# A nanobody against the alkaline shock protein YloU

The target is YloU, an alkaline shock family protein from Pseudonocardiaceae. Its site comprises a helix face, a neighbouring strand and the loop joining them.

Target sequence: MSSQEIVEKLLAALREVPGLRAATPVIAPTSPWVPWDWDALAVDLGAQVVEVRVVATALPLPPLLDKATVMLSEVLRQHGFEAATLRIVVTDLDAAALRDETGTTPSGT

Starting nanobody: EVQLLESGGGLVQPGGSLRLSCAASGFTFGDYFMSWVRQAPGKGPEWVSGISGGGGDTYYARSVKGRFTISRDNSKNTLYLQMNSLRAEDTAVYYCARGPYDDGGTYEVSLSDYRGQGTLVTVSS

Predicted structure:
Amino acid sequence: MSSQEIVEKLLAALREVPGLRAATPVIAPTSPWVPWDWDALAVDLGAQVVEVRVVATALPLPPLLDKATVMLSEVLRQHGFEAATLRIVVTDLDAAALRDETGTTPSGT
Amino acid sequence: EVQLLESGGGLVQPGGSLRLSCAASGFTFGDYFMSWVRQAPGKGPEWVSGISGGGGDTYYARSVKGRFTISRDNSKNTLYLQMNSLRAEDTAVYYCARGPYDDGGTYEVSLSDYRGQGTLVTVSS
Repeated sequence: MSSQEIVEKLLAALREVPGLRAATPVIAPTSPWVPWDWDALAVDLGAQVVEVRVVATALPLPPLLDKATVMLSEVLRQHGFEAATLRIVVTDLDAAALRDETGTTPSGT
Repeated sequence: EVQLLESGGGLVQPGGSLRLSCAASGFTFGDYFMSWVRQAPGKGPEWVSGISGGGGDTYYARSVKGRFTISRDNSKNTLYLQMNSLRAEDTAVYYCARGPYDDGGTYEVSLSDYRGQGTLVTVSS
């Protein structure tokens, strides 16, 4: 199975987690050389470490990240990555996630 | 070495109850979010329930909310799932899974030992 197909399956699994989305680049070039989903840029498929970068659109994070861990881990186990480490990085919180939080002023720098 | 051993599965009639257990070792159990995942024959995995490291926050899939209760006993390194009002659709292999380290931010898990071997629950009349 090609790396592109595995990345597509990981993205499909991530879509099963309401409250998270792939951390797609903000600047989307119109280049025709990208033959697949821009969301694929959120996935680094390495032999030892697989990193998936996400934006949270809901809170709280722990159940969302746990669910993502489960769904992504199963795809990776099915495709030969059972010895790898899965790393999920939350790069940002969407404004929708912040509207669900009790308001607080962040401290300092 | 991380080990997770599920038990308590079996054959039960619709409307019945089962309590699953998961014995954990090889890591600091109370530092990790823990979850139950199930996989019905021929289907992909379904996240069922999760619980924070200290046990204070619990979470459920809509399909099981109100019927299942997740709990943990950190003094015994054991995770539990009380399943009530069981339905045929609950038939699956149930896995205990170690979730992320309970401190937020970047989450990492080794795929070689993130879940146990599973325990079969069959709900059939």

All structures and binding changes here are computed, not measured. Numbering is sequential along each chain, with no antibody scheme. The baseline is the best design so far, initially the starting nanobody.

## The helix face and the connecting loop

The first variant changes serine 35 and serine 112 to arginine, and predicted affinity decreases sharply. In the baseline, Ser35 in CDR1 hydrogen-bonds to target Asp66, while Ser112 in CDR3 bonds backbone to backbone with target Glu82. The variant has no reliable pose. Arginine may be too bulky, but neither replacement can be blamed individually.

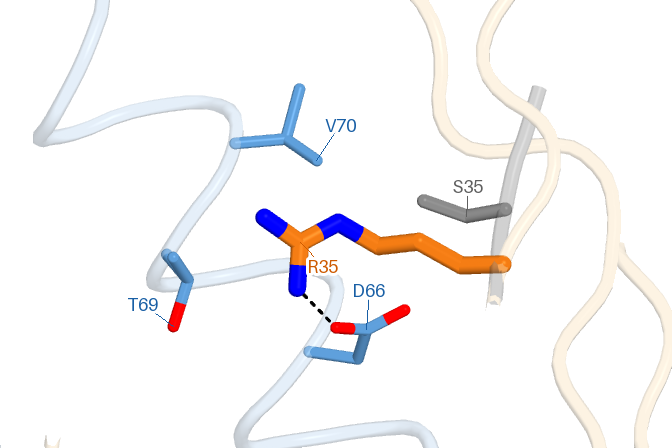
Serine 35 to arginine beside target Asp66, Thr69 and Val70, with the old side chain gray, the new orange and the target blue. Each close-up shows one of several predicted models, with close polar atoms joined by dashes; a bond that most other predictions lack is treated as absent in the text.

Changing serine 112 to proline is predicted to diminish binding greatly. The nanobody can no longer be placed with confidence. Proline lacks an amide hydrogen and restricts the backbone, so it probably disrupts the bond to target Glu82.

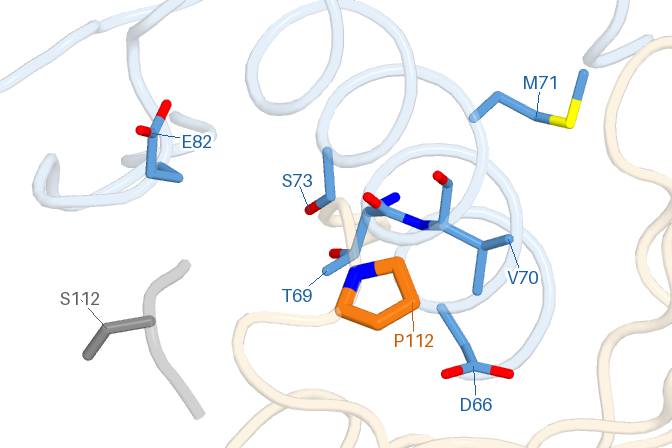
Serine 112 to proline, overlaid on the earlier pose, with target residues including Ser73 and Glu82.

Together, tyrosine 101 to aspartate and leucine 111 to isoleucine are expected to enhance affinity, and both CDR3 replacements enter the baseline. Position 101 has no persistent target contact before or after. Ile111 keeps the backbone bond to target Ala84 and the packing against Ser73, Leu76 and Glu82. It gives up packing on target Ala84 and Leu86, and rests against Arg77 instead of hydrogen-bonding to it. Earlier branching may suit this helix end, though the two effects cannot be separated.

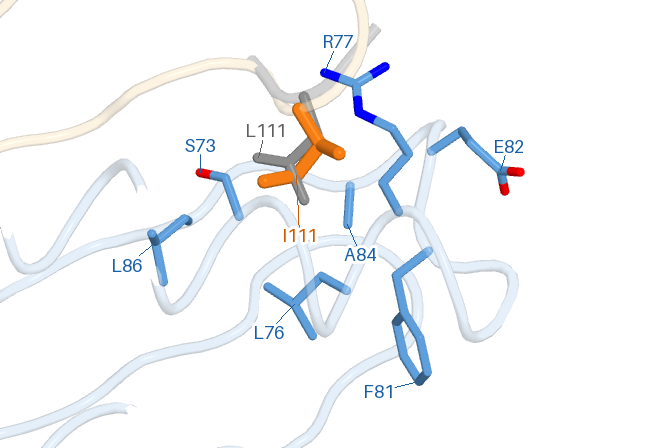
Leucine 111 to isoleucine among target Ser73, Leu76, Arg77 and Glu82.

## Along the helix, from the prolines to its far end

With tyrosine 59 to phenylalanine and isoleucine 111 to tyrosine, predicted affinity decreases steeply. Phe59 in CDR2 still lies against target Pro60 and Pro63. Tyr111 gains a hydrogen bond to target Arg77 but loses the Leu76 contact and the backbone bond to Ala84. That suggests the large ring at 111 fits poorly, although it is not tested alone.

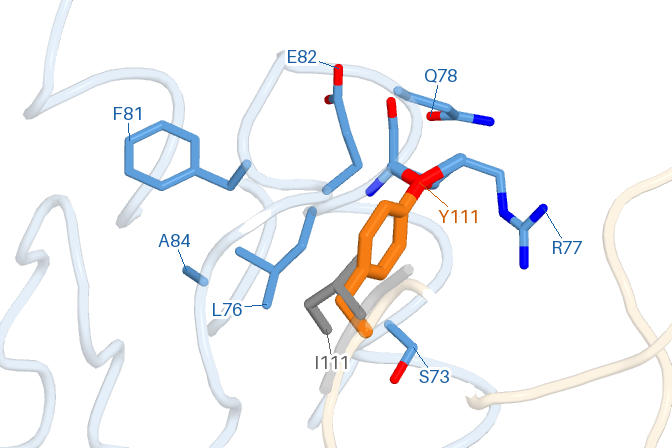
Isoleucine 111 to tyrosine near target Ser73, Leu76, Arg77 and Ala84.

Valine 109 to methionine with tyrosine 114 to aspartate, both in CDR3, is expected to reduce affinity substantially. Met109 retains the backbone bond to target Leu86 but stops packing against it. Asp114 trades tyrosine's packing on target Ser73 and hydrogen bond to Glu74 for a hydrogen bond to Ser73 and a salt bridge with Arg77. The pose shifts, and the new charge pair apparently cannot compensate.

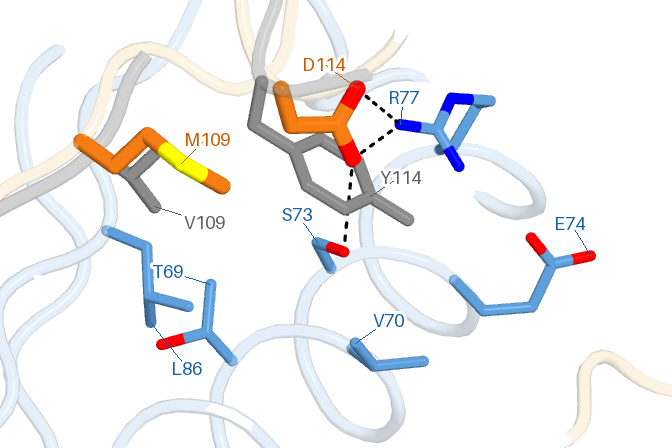
Valine 109 to methionine and tyrosine 114 to aspartate, with target Ser73, Glu74, Arg77 and Leu86.

Pairing tyrosine 59 to isoleucine with valine 109 to leucine is predicted to diminish binding. Ile59 reaches target Pro63 but not Pro60, and Leu109, like methionine, loses the packing on target Leu86. Binder Tyr114 and Arg115 gain packing on target Glu74 and Arg77, respectively, without rescuing the result. Shape seems to matter here beyond simple hydrophobicity.

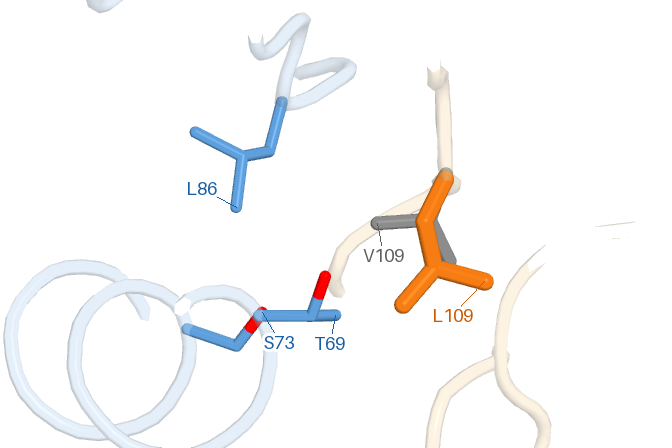
Valine 109 to leucine beside target Thr69, Ser73 and Leu86.

## CDR3 along the loop and strand

Serine 112 to proline, now made on the baseline containing Ile111, is again expected to reduce affinity severely. No dependable pose emerges, consistent with proline disturbing the backbone bond to target Glu82 whether leucine or isoleucine precedes it.

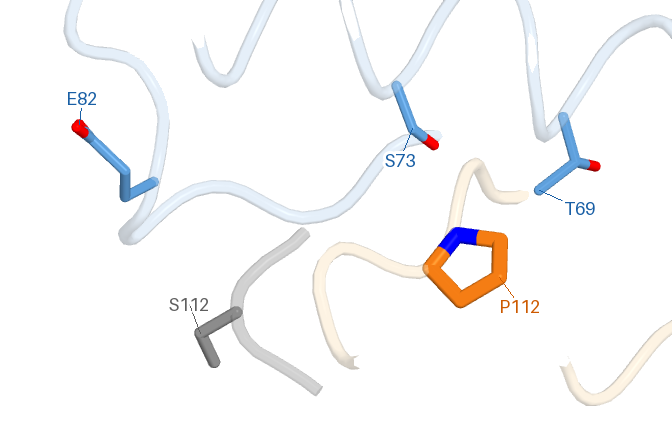
Serine 112 to proline, superimposed on the earlier pose, with target Thr69, Ser73 and Glu82.

The next variant combines tyrosine 59 to glycine with valine 109 to leucine, and predicted affinity decreases dramatically. Its placement is uncertain, so new contacts cannot be read. It differs from the earlier Leu109 variant only at 59 and fares worse, suggesting that a side chain against the target's prolines helps hold the complex together.

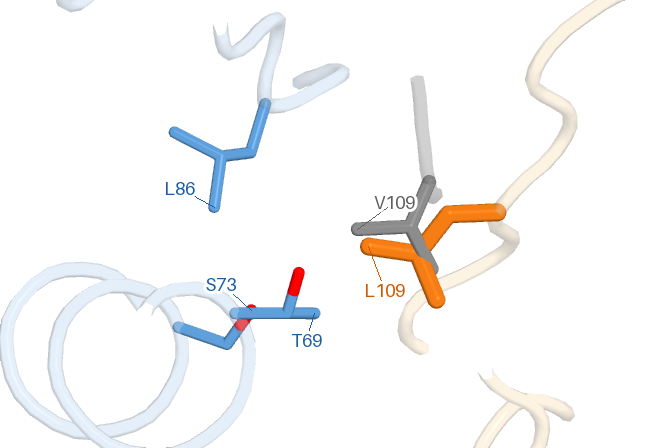
Valine 109 to leucine, overlaid on the earlier pose, with target Thr69, Ser73 and Leu86.

Threonine 106 to isoleucine plus serine 112 to proline is predicted to diminish binding sharply. Baseline Thr106 leans on target Arg87, but the variant yields no trustworthy pose for comparison. Pro112 does this alone, so little can be learned about Ile106.

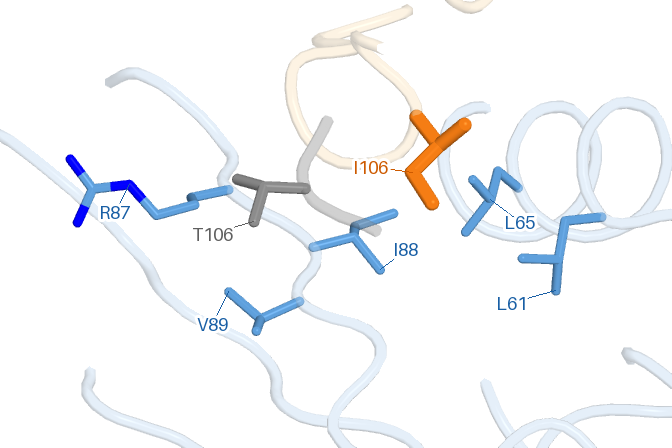
Threonine 106 to isoleucine, laid onto the earlier pose, near target Arg87, Ile88 and Val89.

Changing threonine 106 to valine leaves predicted affinity essentially unchanged, and the baseline keeps threonine. With a methyl in place of the hydroxyl, the steady contact with target Arg87 disappears, so that contact probably contributes little.

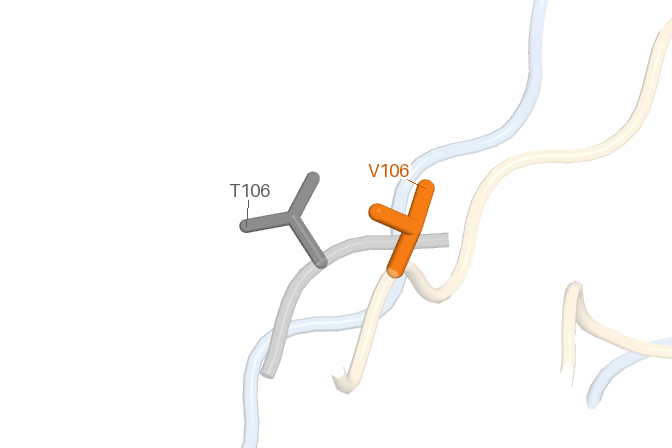
Threonine 106 to valine, with the old binder laid onto the new pose and no target residue close enough to draw.

Serine 110 to glutamine with isoleucine 111 to histidine is expected to reduce affinity greatly. Either residue at 110 only grazes the target. His111 hydrogen-bonds to the backbone of target Glu82, but loses the Arg77 packing and the Ala84 backbone bond. As with tyrosine, a polar ring seems a poor substitute for a compact aliphatic group.

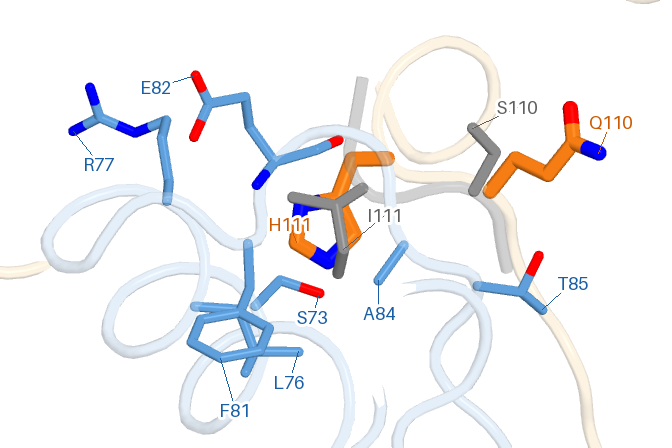
Serine 110 to glutamine and isoleucine 111 to histidine, with target Arg77, Glu82, Ala84 and Thr85.

After phenylalanine 33 to tryptophan and isoleucine 111 to asparagine, predicted affinity decreases steeply. Baseline Phe33 in CDR1 covers target Pro62, Pro63 and Asp66, whereas the variant cannot be positioned reliably. Tryptophan might crowd the helix, or asparagine might forfeit hydrophobic contact with target Leu76.

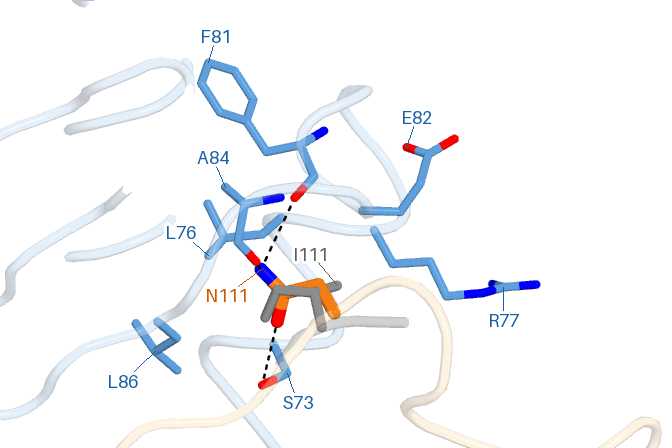
Isoleucine 111 to asparagine among target Leu76, Arg77, Glu82 and Ala84.

Tyrosine 107 to methionine is predicted to leave binding about the same and is not retained. Met107 preserves the backbone bond to target Ile88 and the Thr69 contact, and adds packing on Leu65. The aromatic ring therefore appears dispensable, and the extra contact brings no evident benefit.

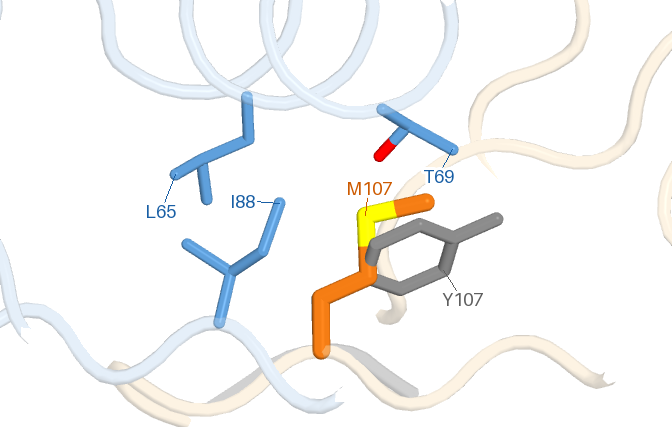
Tyrosine 107 to methionine beside target Leu65, Thr69 and Ile88.

Expected affinity also holds steady with glycine 105 to isoleucine, so glycine stays. Both residues bond backbone to backbone with target Val90, and the added side chain finds no packing partner, which may explain the indifference.

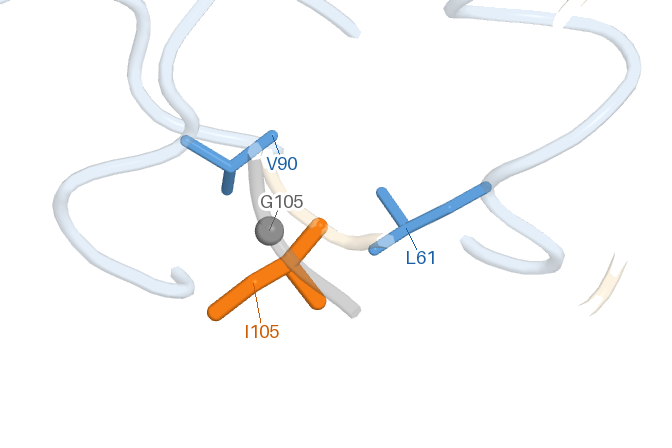
Glycine 105 to isoleucine near target Leu61 and Val90.

Arginine 98 to aspartate, combined with isoleucine 111 to leucine, is predicted to diminish binding substantially. Arg98 in CDR3 only brushes target Asp66, and Asp98 has no lasting contact. Leu111 recovers its packing on target Leu86 and its bond to Arg77, while binder Trp47 gains contact with target Val70. These contacts do not explain so large a loss, although repulsion between binder Asp98 and target Asp66 is possible.

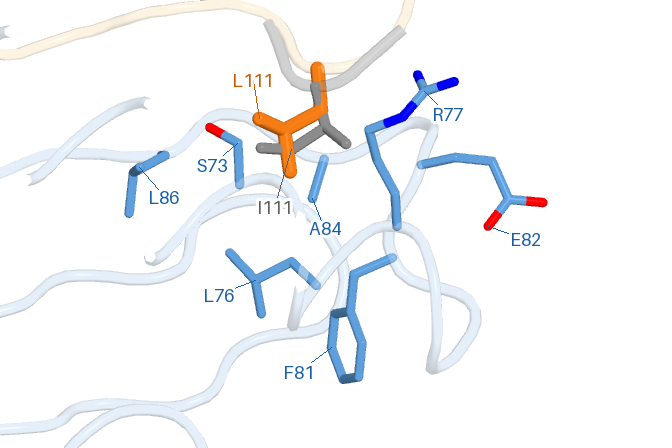
Isoleucine 111 to leucine among target Leu76, Arg77, Ala84 and Leu86.

Tyrosine 107 to alanine is predicted to boost binding, and it joins the baseline. Ala107 loses the packing on target Thr69 but keeps the backbone bond to Ile88. Elsewhere, binder Pro45 now touches target Met71, binder Tyr114 bonds to the backbone of target Glu74, and binder Arg115 rests against target Arg77. Removing bulk may let the nanobody settle against the helix in a way that tyrosine and methionine do not.

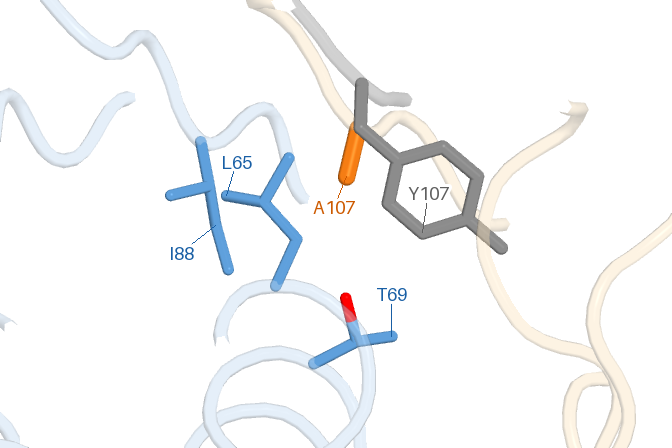
Tyrosine 107 to alanine beside target Leu65, Thr69 and Ile88.

## CDR2 at the proline patch

With tyrosine 59 to tryptophan, predicted affinity increases, and the replacement is kept. In the Ala107 baseline, Tyr59 touches only target Pro63, whereas Trp59 spans Pro60 and Pro63. Proline rings stack well on aromatic faces, and the broader indole probably covers this patch better.

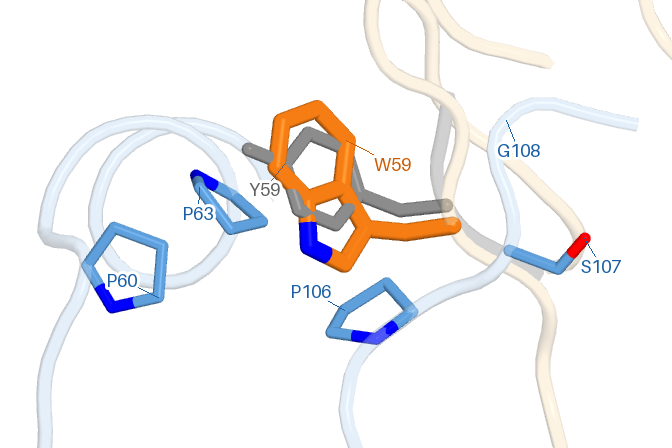
Tyrosine 59 to tryptophan with target Pro60, Pro63, Pro106, Ser107 and Gly108.

## The whole interface

The best design carries Trp59, Asp101, Ala107 and Ile111. Its predicted affinity is far above that of the starting nanobody, and its interface is modelled with confidence.

Final nanobody: EVQLLESGGGLVQPGGSLRLSCAASGFTFGDYFMSWVRQAPGKGPEWVSGISGGGGDTWYARSVKGRFTISRDNSKNTLYLQMNSLRAEDTAVYYCARGPDDDGGTAEVSISDYRGQGTLVTVSS

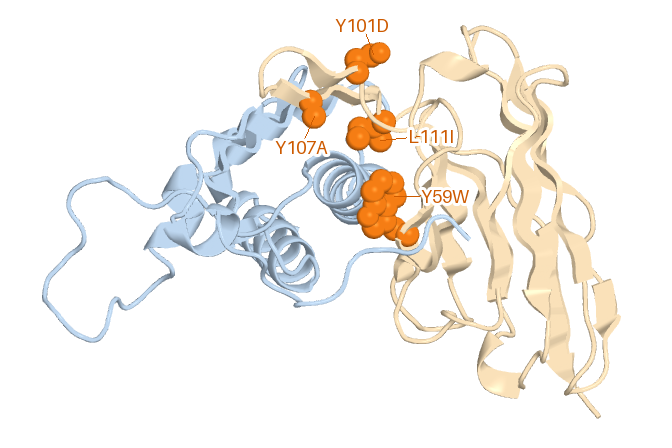
The final complex, with the target pale blue, the binder pale orange and side chains that differ from the start as orange spheres.

The predictions favor a CDR3 that pairs its backbone with the target's strand and loop: binder positions 105, 107, 109, 111 and 112 bond to target Val90, Ile88, Leu86, Ala84 and Glu82, respectively. Along this stretch they prefer a small alanine at 107, compact branched side chains at 109 and 111, and serine at 112. Position 105 tolerates isoleucine, and 106 tolerates valine.

Around the helix, they favor a broad aromatic at 59 over the target's prolines, with Phe33, Ser35 and Tyr114 retained. Binder Trp47 hydrogen-bonds to target Asp66, and binder Glu108 and Arg115 form salt bridges with target Arg87 and Glu74, though none of these is varied.

The clearest thing to avoid is proline at 112. Paired replacements also argue, less directly, against rings or polar groups at 111, longer side chains at 109, nonaromatic residues at 59 and aspartate at 98 or 114.